The target is a heavy metal-binding domain-containing protein from Erysipelotrichales.

Target sequence: MIISALPYYLDQTVIEDLGYIYAYDDQLMLSRIVDDSIKEAMKELTKKAEKRGANAILGVHMTITENSRVMLSGQAVVIANVE

Starting nanobody, numbered sequentially along its chain: QVQLVESGGGPVEAGGSLRLSCAASGRTSSISSLAWFRQAPGKEREFLSVLDWRGGRTSIADSVKGRFTMSRDPAKITVYLQMNGLKPEDTAVYYCAATDLTTLDEPLFRYLADDWGQGTQVTVSS

A model of the two together, with the target as the first chain:
């Protein structure tokens, strides 16, 4: 799974747009350590992208809520020439 | 689950060169991106370079652009950091890190890195 904060990855072409996705950190974590929350949110985001058949998530954006939950969002896509 | 071992550090005179190596072992099939970081005494860990393992493309921090180059050996699960024109301020412990996601974005790599090496010391004398 390719992850990019930019709306592109290198010069590779998006061949399919699978839509906007978002995920929060895993609610089973009792600790609110931000780094762990980011990793759990990314794990959930990646699962959603994989279910749609994506090989990349572009425009990844992080939002931290008032109660210190981490939300990640991005555009699930298929990009050409990825192994 | 992945072990990373840095080597090639040591003392070097200012203006000299070193090539660091990072050899990966264990569940290496999960590795998708690797990066070099360094940490000088009393400072936070500084990003230097990241490599997309399968694509071979790299991104390098502005602070070392033109002096440092990251590369890979596809026959081994090994990445290198070629360091030229070394300065006393390059004195640090140099770390290799890896993740199972492909990214060239420093902030994303920093949050997503799963495995870190023990580091190799580089000491640049004037």
């Amino acid at each position: 799974m390719i992850i990019s904060a930019l709306p592109y990855y290198l010069d590779q072409t998006v061949i399919e747009d699978l839509g906007y996705i978002y995920a929060y950190d895993d609610q089973l974590m009792l600790s609110r350590i931000v780094d762990d929350s980011i990793k759990e949110a990314m794990k959930e985001l990646t699962k959603k992208a994989e279910k749609r058949g994506a090989n990349a998530i572009l425009g990844v954006h992080m939002t931290i809520t008032e109660n210190s939950r981490v939300m990640l969002s991005g555009q699930a896509v298929v990009i050409a020439n990825v192994e | 689950q992945v072990q990373l071992v840095e080597s090639g550090g040591g003392p070097v005179e200012a203006g000299g060169s070193l090539r660091l190596s990072c050899a990966a072992s264990g569940r290496t099939s999960s590795i998708s991106s690797l990066a070099w970081f360094r940490q000088a005494p009393g400072k936070e860990r500084e990003f230097l370079s990241v490599l997309d393992w399968r694509g071979g493309r790299t991104s390098i921090a502005d602070s070392v652009k033109g002096r440092f180059t990251m590369s890979r050996d596809p026959a081994k699960i090994t990445v290198y950091l070629q360091m030229n024109g070394l300065k006393p301020e390059d004195t640090a412990v140099y770390y290799c890190a890896a993740t199972d996601l492909t990214t060239l974005d420093e902030p994303l790599f920093r949050y997503l890195a799963d495995d870190w090496g023990q580091g190799t010391q580089v000491t640049v004398s004037s």

All structures and binding effects described here are computed, and none has been tested by experiment.

Q: What do the swaps L101F, T103I and A113V do in the binder's CDR3 loop?

A: Computed binding goes down, so the starting design remains the current lead. F101 adds contact with target M42, but I103 lacks threonine's hydroxyl and loses the hydrogen bond to the backbone of target I3. Binder L108 also slips off target I3 and S4. These losses may outweigh the gain.

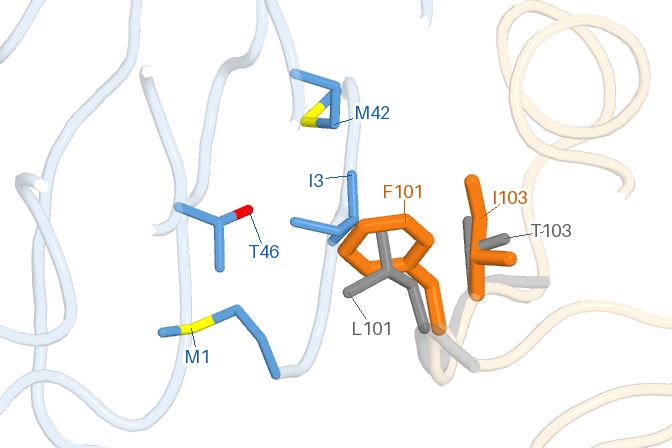
L101F and T103I beside target M1, I3, M42 and T46, with old side chains gray, new ones orange and target residues blue. Throughout, dashed lines are the polar contacts of just the one model drawn; the text follows the consensus of the predictions, so the two can differ.

Q: How does R54V in CDR2 fare with L101T, L108V and A113L in CDR3?

A: This variant is a far poorer predicted binder and cannot be placed reliably on the target. In the current lead, L101 and L108 both rest against target I3. Shortening them may strip hydrophobic cover from that strand, though no single swap can be blamed.

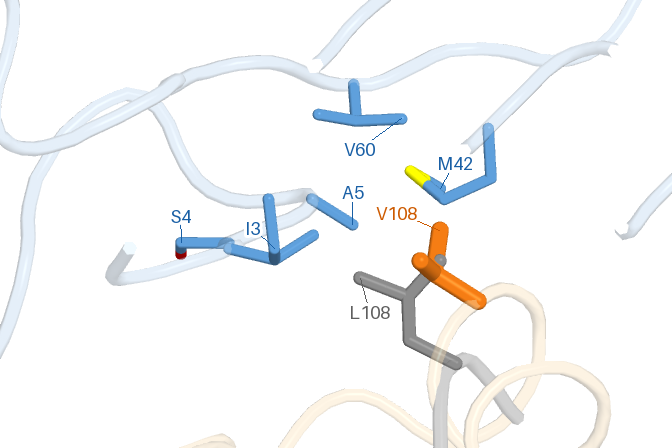
L108V with target I3, S4, A5, M42 and V60.

Q: What about D52L and R57L in CDR2, together with Y111W in CDR3?

A: Computed binding goes down sharply, leaving no trustworthy model of the complex. Leucine cannot reproduce the hydrogen bond from binder D52 to target Y9. The other swaps alter side chains lying against target L10 and I38, so any of them could contribute.

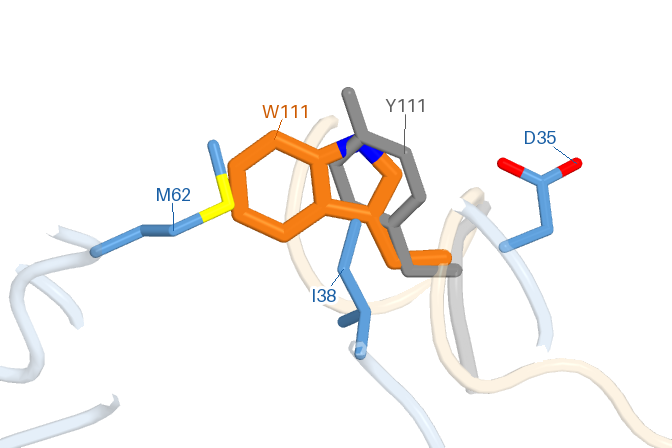
Y111W with target D35, I38 and M62.

Q: What does R54K do alone in CDR2?

A: Computed binding is about the same, and the swap is not kept. Binder R54 touches target E83, whereas lysine finds no lasting partner despite having the same charge. That contact appears dispensable.

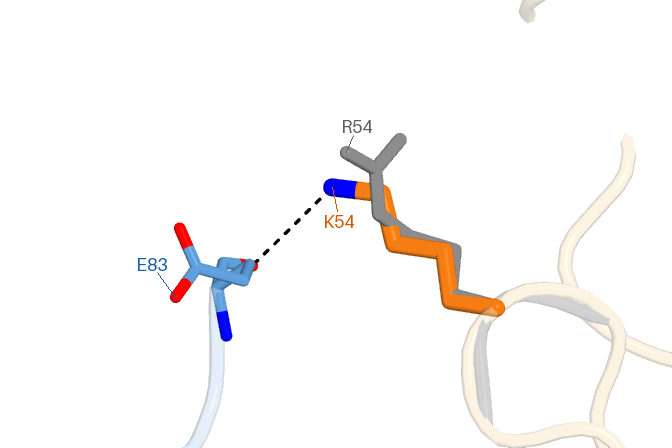
R54K with target E83.

Q: What happens when L112A shortens a CDR3 side chain?

A: Computed binding goes up, and this variant becomes the current lead. Leucine lies against target M42, while alanine only grazes target I3, and binder L101 gains contact with target M1. The loop may settle differently, but the contacts do not clearly explain the gain.

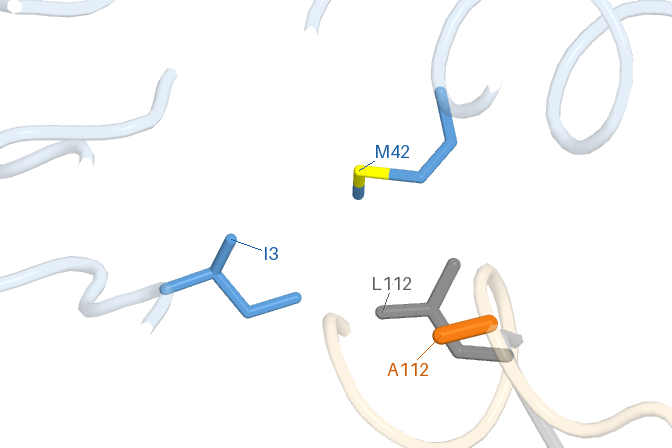
L112A with target I3 and M42.

Q: How does the neighboring swap Y111R fare?

A: It makes a much poorer predicted binder, with no dependable placement on the target. Binder Y111 lies against I38 and M42 on the target's helix. That hydrophobic surface probably suits an aromatic ring better than a flexible, charged side chain.

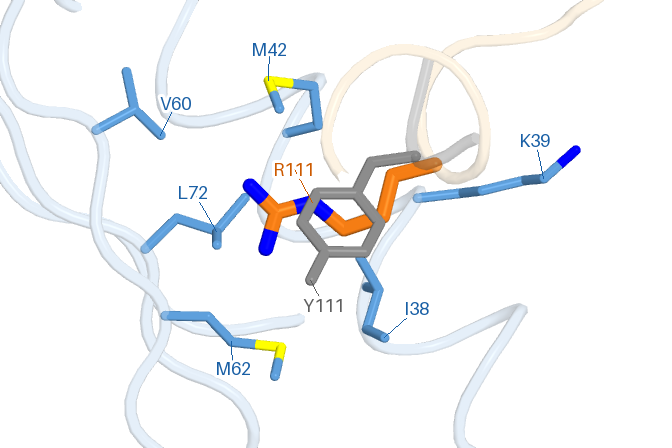
Y111R laid onto the earlier design's pose, with target I38, K39, M42, V60, M62 and L72.

Q: What does A113V do by itself in CDR3?

A: Computed binding holds about level, and the current lead stays. The backbone of binder A113 hydrogen-bonds to target K39, while V113 only brushes that residue. The bond seems to matter little in this setting.

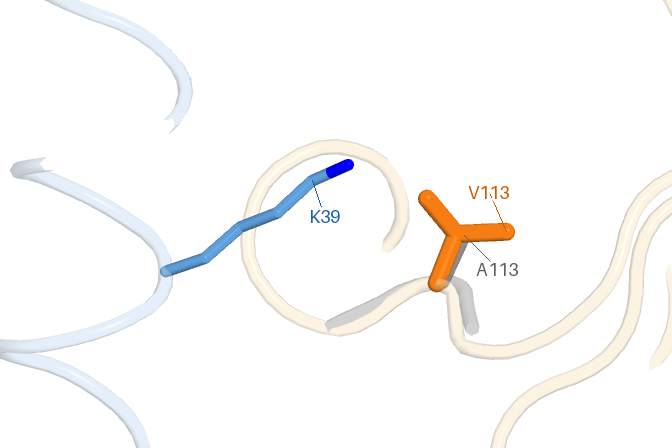
A113V with target K39.

Q: And T102R, earlier in the same loop?

A: Computed binding is essentially unchanged, so the swap is set aside. Arginine loses contact with target Y9 but keeps contact with target I2 and the backbone-to-backbone hydrogen bonds with target M1 and I3. Pairing through the main chain may explain why such different side chains are tolerated.

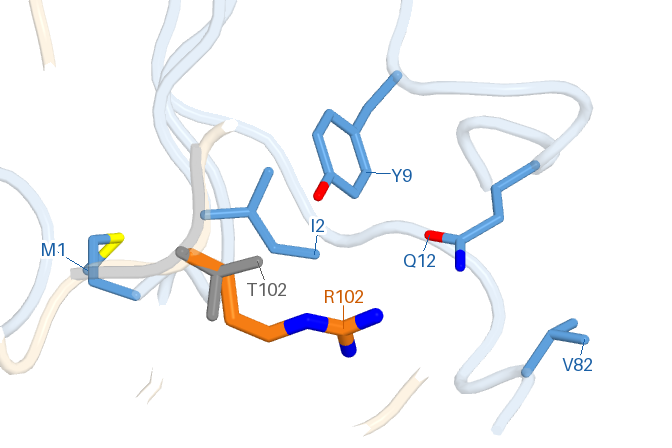
T102R with target M1, I2, Y9, Q12 and V82.

Q: What comes of combining R57K in CDR2 with L108V and A113L in CDR3?

A: Computed binding goes down a long way. K57 still meets target L10, but where binder L108 spans target I3, S4, A5 and V60, valine reaches only I3. L113 loses the backbone hydrogen bond to target K39, and binder L101 leaves target M1 and T46, although binder D105 gains target S4. Valine's shorter reach is a plausible cause, but it is not tested alone.

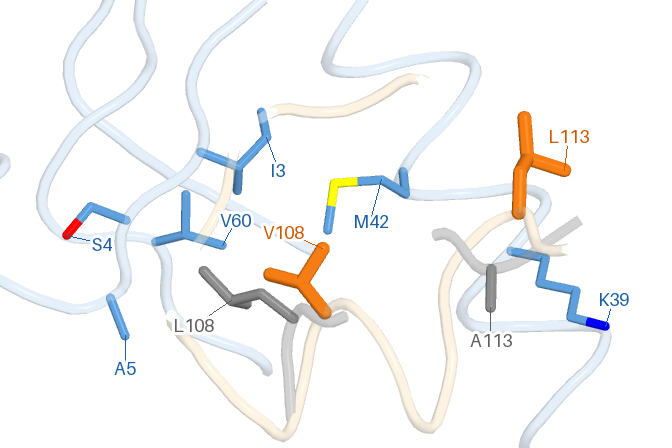
L108V and A113L with target I3, S4, A5, K39, M42 and V60.

Q: How do the CDR3 swaps L101Y, T102R and P107Y fare together?

A: The variant is a better predicted binder and takes over as the current lead. Y101 keeps leucine's contacts with target M1, I3, M42 and T46, and adds hydrogen bonds to T46 and the backbone of M42. R102 preserves the backbone pairing, and neither residue at binder position 107 holds a steady contact. Tyrosine's ring and hydroxyl seem suited to this hydrophobic patch with its polar edge, though the credit belongs to the combination.

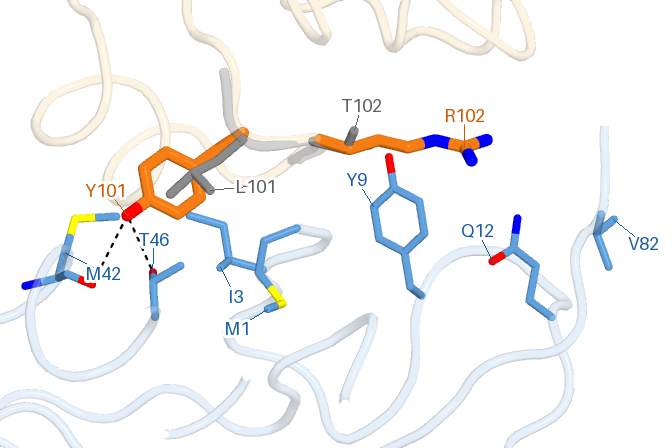
L101Y and T102R with target M1, I3, Y9, Q12, M42, T46 and V82.

Q: What if A112L now restores the original CDR3 leucine?

A: Computed binding hardly moves, and the current lead keeps alanine. L112 reaches target K39 and M42, binder R57 forms a salt bridge with target D11, and binder R102 hydrogen-bonds to the backbone of target E83. Binder Y101, however, loses target M1 and its hydrogen bond to target T46. The changes may cancel out.

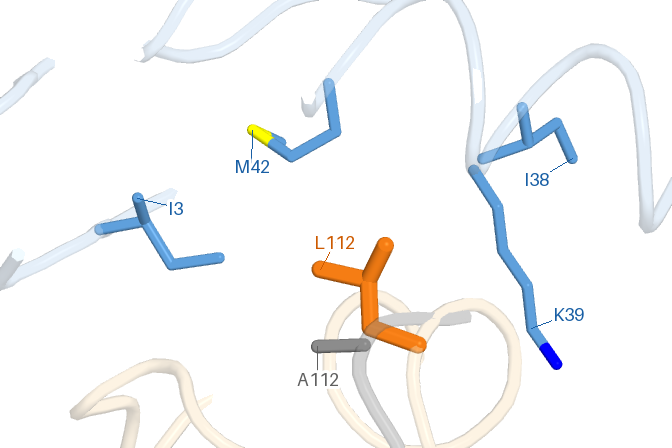
A112L with target I3, I38, K39 and M42.

Q: What does A112L do alongside T99L, D100S and A113V, all in CDR3?

A: Computed binding goes up, and all four swaps pass into the current lead. L112 now lies along target I38, K39 and M42, and V113 keeps the backbone hydrogen bond to K39. Binder R57 again gains its salt bridge, Y101 suffers the same losses, and Y111 leaves target D35. Neither L99 nor S100 steadily touches the target. Since A112L and A113V each made little difference alone, the swaps may act jointly or through the loop's shape.

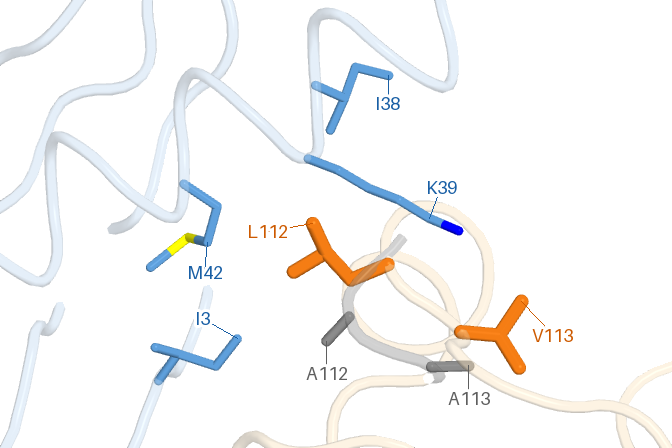
A112L and A113V with target I3, I38, K39 and M42.

Q: What follows from D52N in CDR2 with Y101K, R102I and T103I in CDR3?

A: The result is a far poorer predicted binder whose position on the target is uncertain. Lysine puts a charge where binder Y101 meets hydrophobic target I3 and M42, and T103I again removes the hydroxyl beside the backbone of I3. Both are plausible liabilities, but their effects cannot be separated from those of the other swaps.

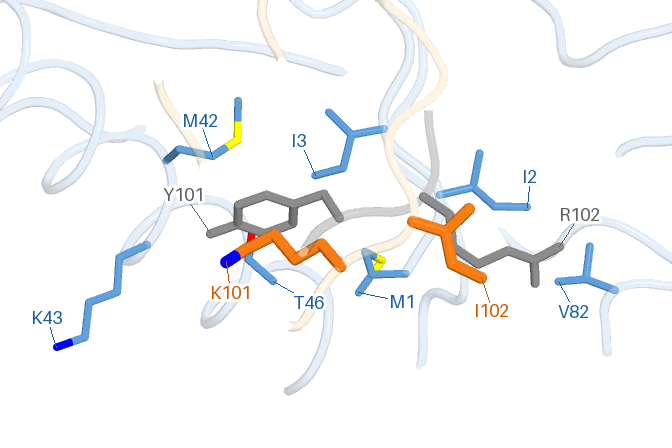
R102I and Y101K with target M1, I2, I3, M42, K43, T46 and V82.

Q: How does CDR3 respond to L112T alone?

A: Computed binding goes down steeply, and no reliable complex emerges. A polar, beta-branched threonine may fit badly where leucine meets target I38, K39 and M42. Smaller size alone is an unlikely explanation, since alanine serves well in earlier leads.

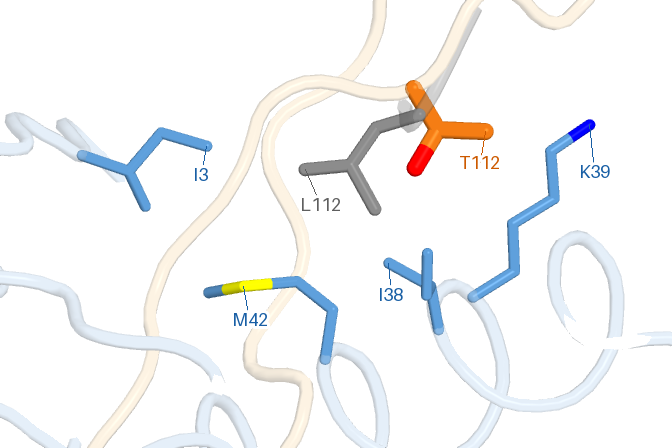
L112T laid onto the earlier design's pose, with target I3, I38, K39 and M42.

Q: And L112M at the same position?

A: This is a poorer predicted binder than the current lead, though the drop is smaller than with threonine. Methionine keeps target M42 and reaches target I3, but gives up I38 and K39 on the helix. Shape therefore seems to matter along with hydrophobicity, and leucine stays.

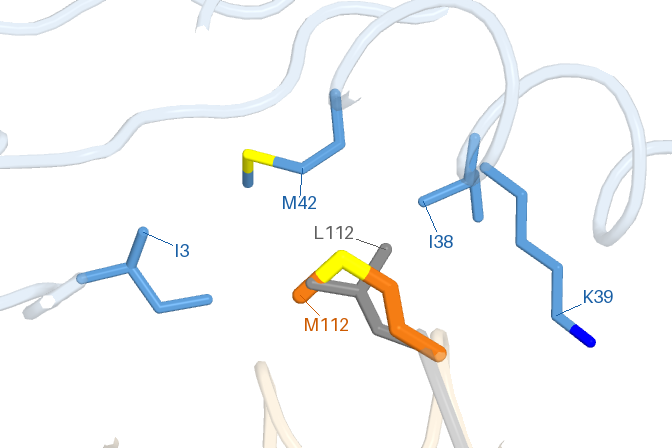
L112M with target I3, I38, K39 and M42.

Q: What do Y101F, T103N, L104Y and Y111R do together in CDR3?

A: Computed binding goes down heavily, with no credible pose to inspect. The swaps alter residues facing target I3, Y9, L10 and the helix. Y111R alone caused a similar fall in an earlier lead, so it may be sufficient here, which leaves little to conclude about the others.

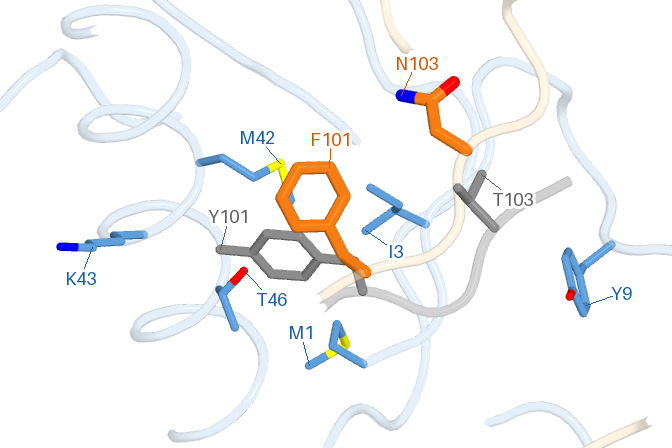
Y101F and T103N laid onto the earlier design's pose, with target M1, I3, Y9, M42, K43 and T46.

Q: Which design comes out best overall?

A: It is the current lead, a far better predicted binder than the start, with a confidently modeled interface. It carries T99L, D100S, L101Y, T102R, P107Y and A113V, with position 112 back at leucine.

Final sequence: QVQLVESGGGPVEAGGSLRLSCAASGRTSSISSLAWFRQAPGKEREFLSVLDWRGGRTSIADSVKGRFTMSRDPAKITVYLQMNGLKPEDTAVYYCAALSYRTLDEYLFRYLVDDWGQGTQVTVSS

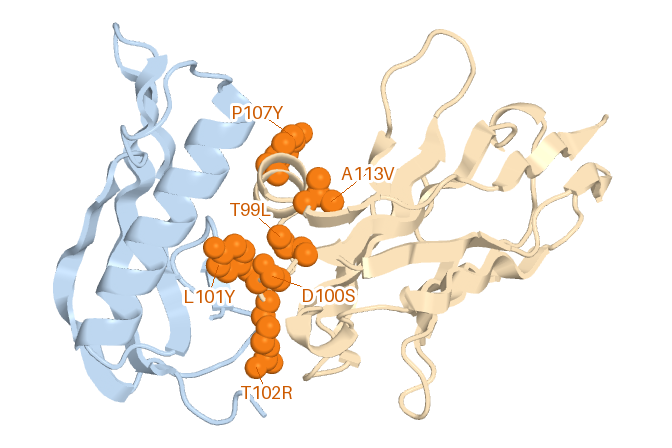
The whole final complex, with the target pale blue, the binder pale orange and side chains that differ from the start as orange spheres.

Q: What does this target want from a binder?

A: The predictions favor a CDR3 that pairs with the target's first strand and covers the nearby helix. Binder position 102 supplies backbone hydrogen bonds to target M1 and I3 with either threonine or arginine, while polar T103 and D105 bond to the backbone of target I3 and A5. The best design also places L104 against target Y9 and L10, and extends L108 from target I3 to V60. From CDR2, D52 hydrogen-bonds to target Y9 and R57 pairs with target D11.

At the target's helix, around I38, M42 and T46, the predictions favor tyrosines at binder positions 101 and 111, and leucine or alanine at 112 depending on the surrounding loop. They disfavor arginine at 111 and threonine or, less strongly, methionine at 112. Shortening L108, replacing T103 and putting a charge at 101 also look worth avoiding, although that evidence comes only from combined swaps.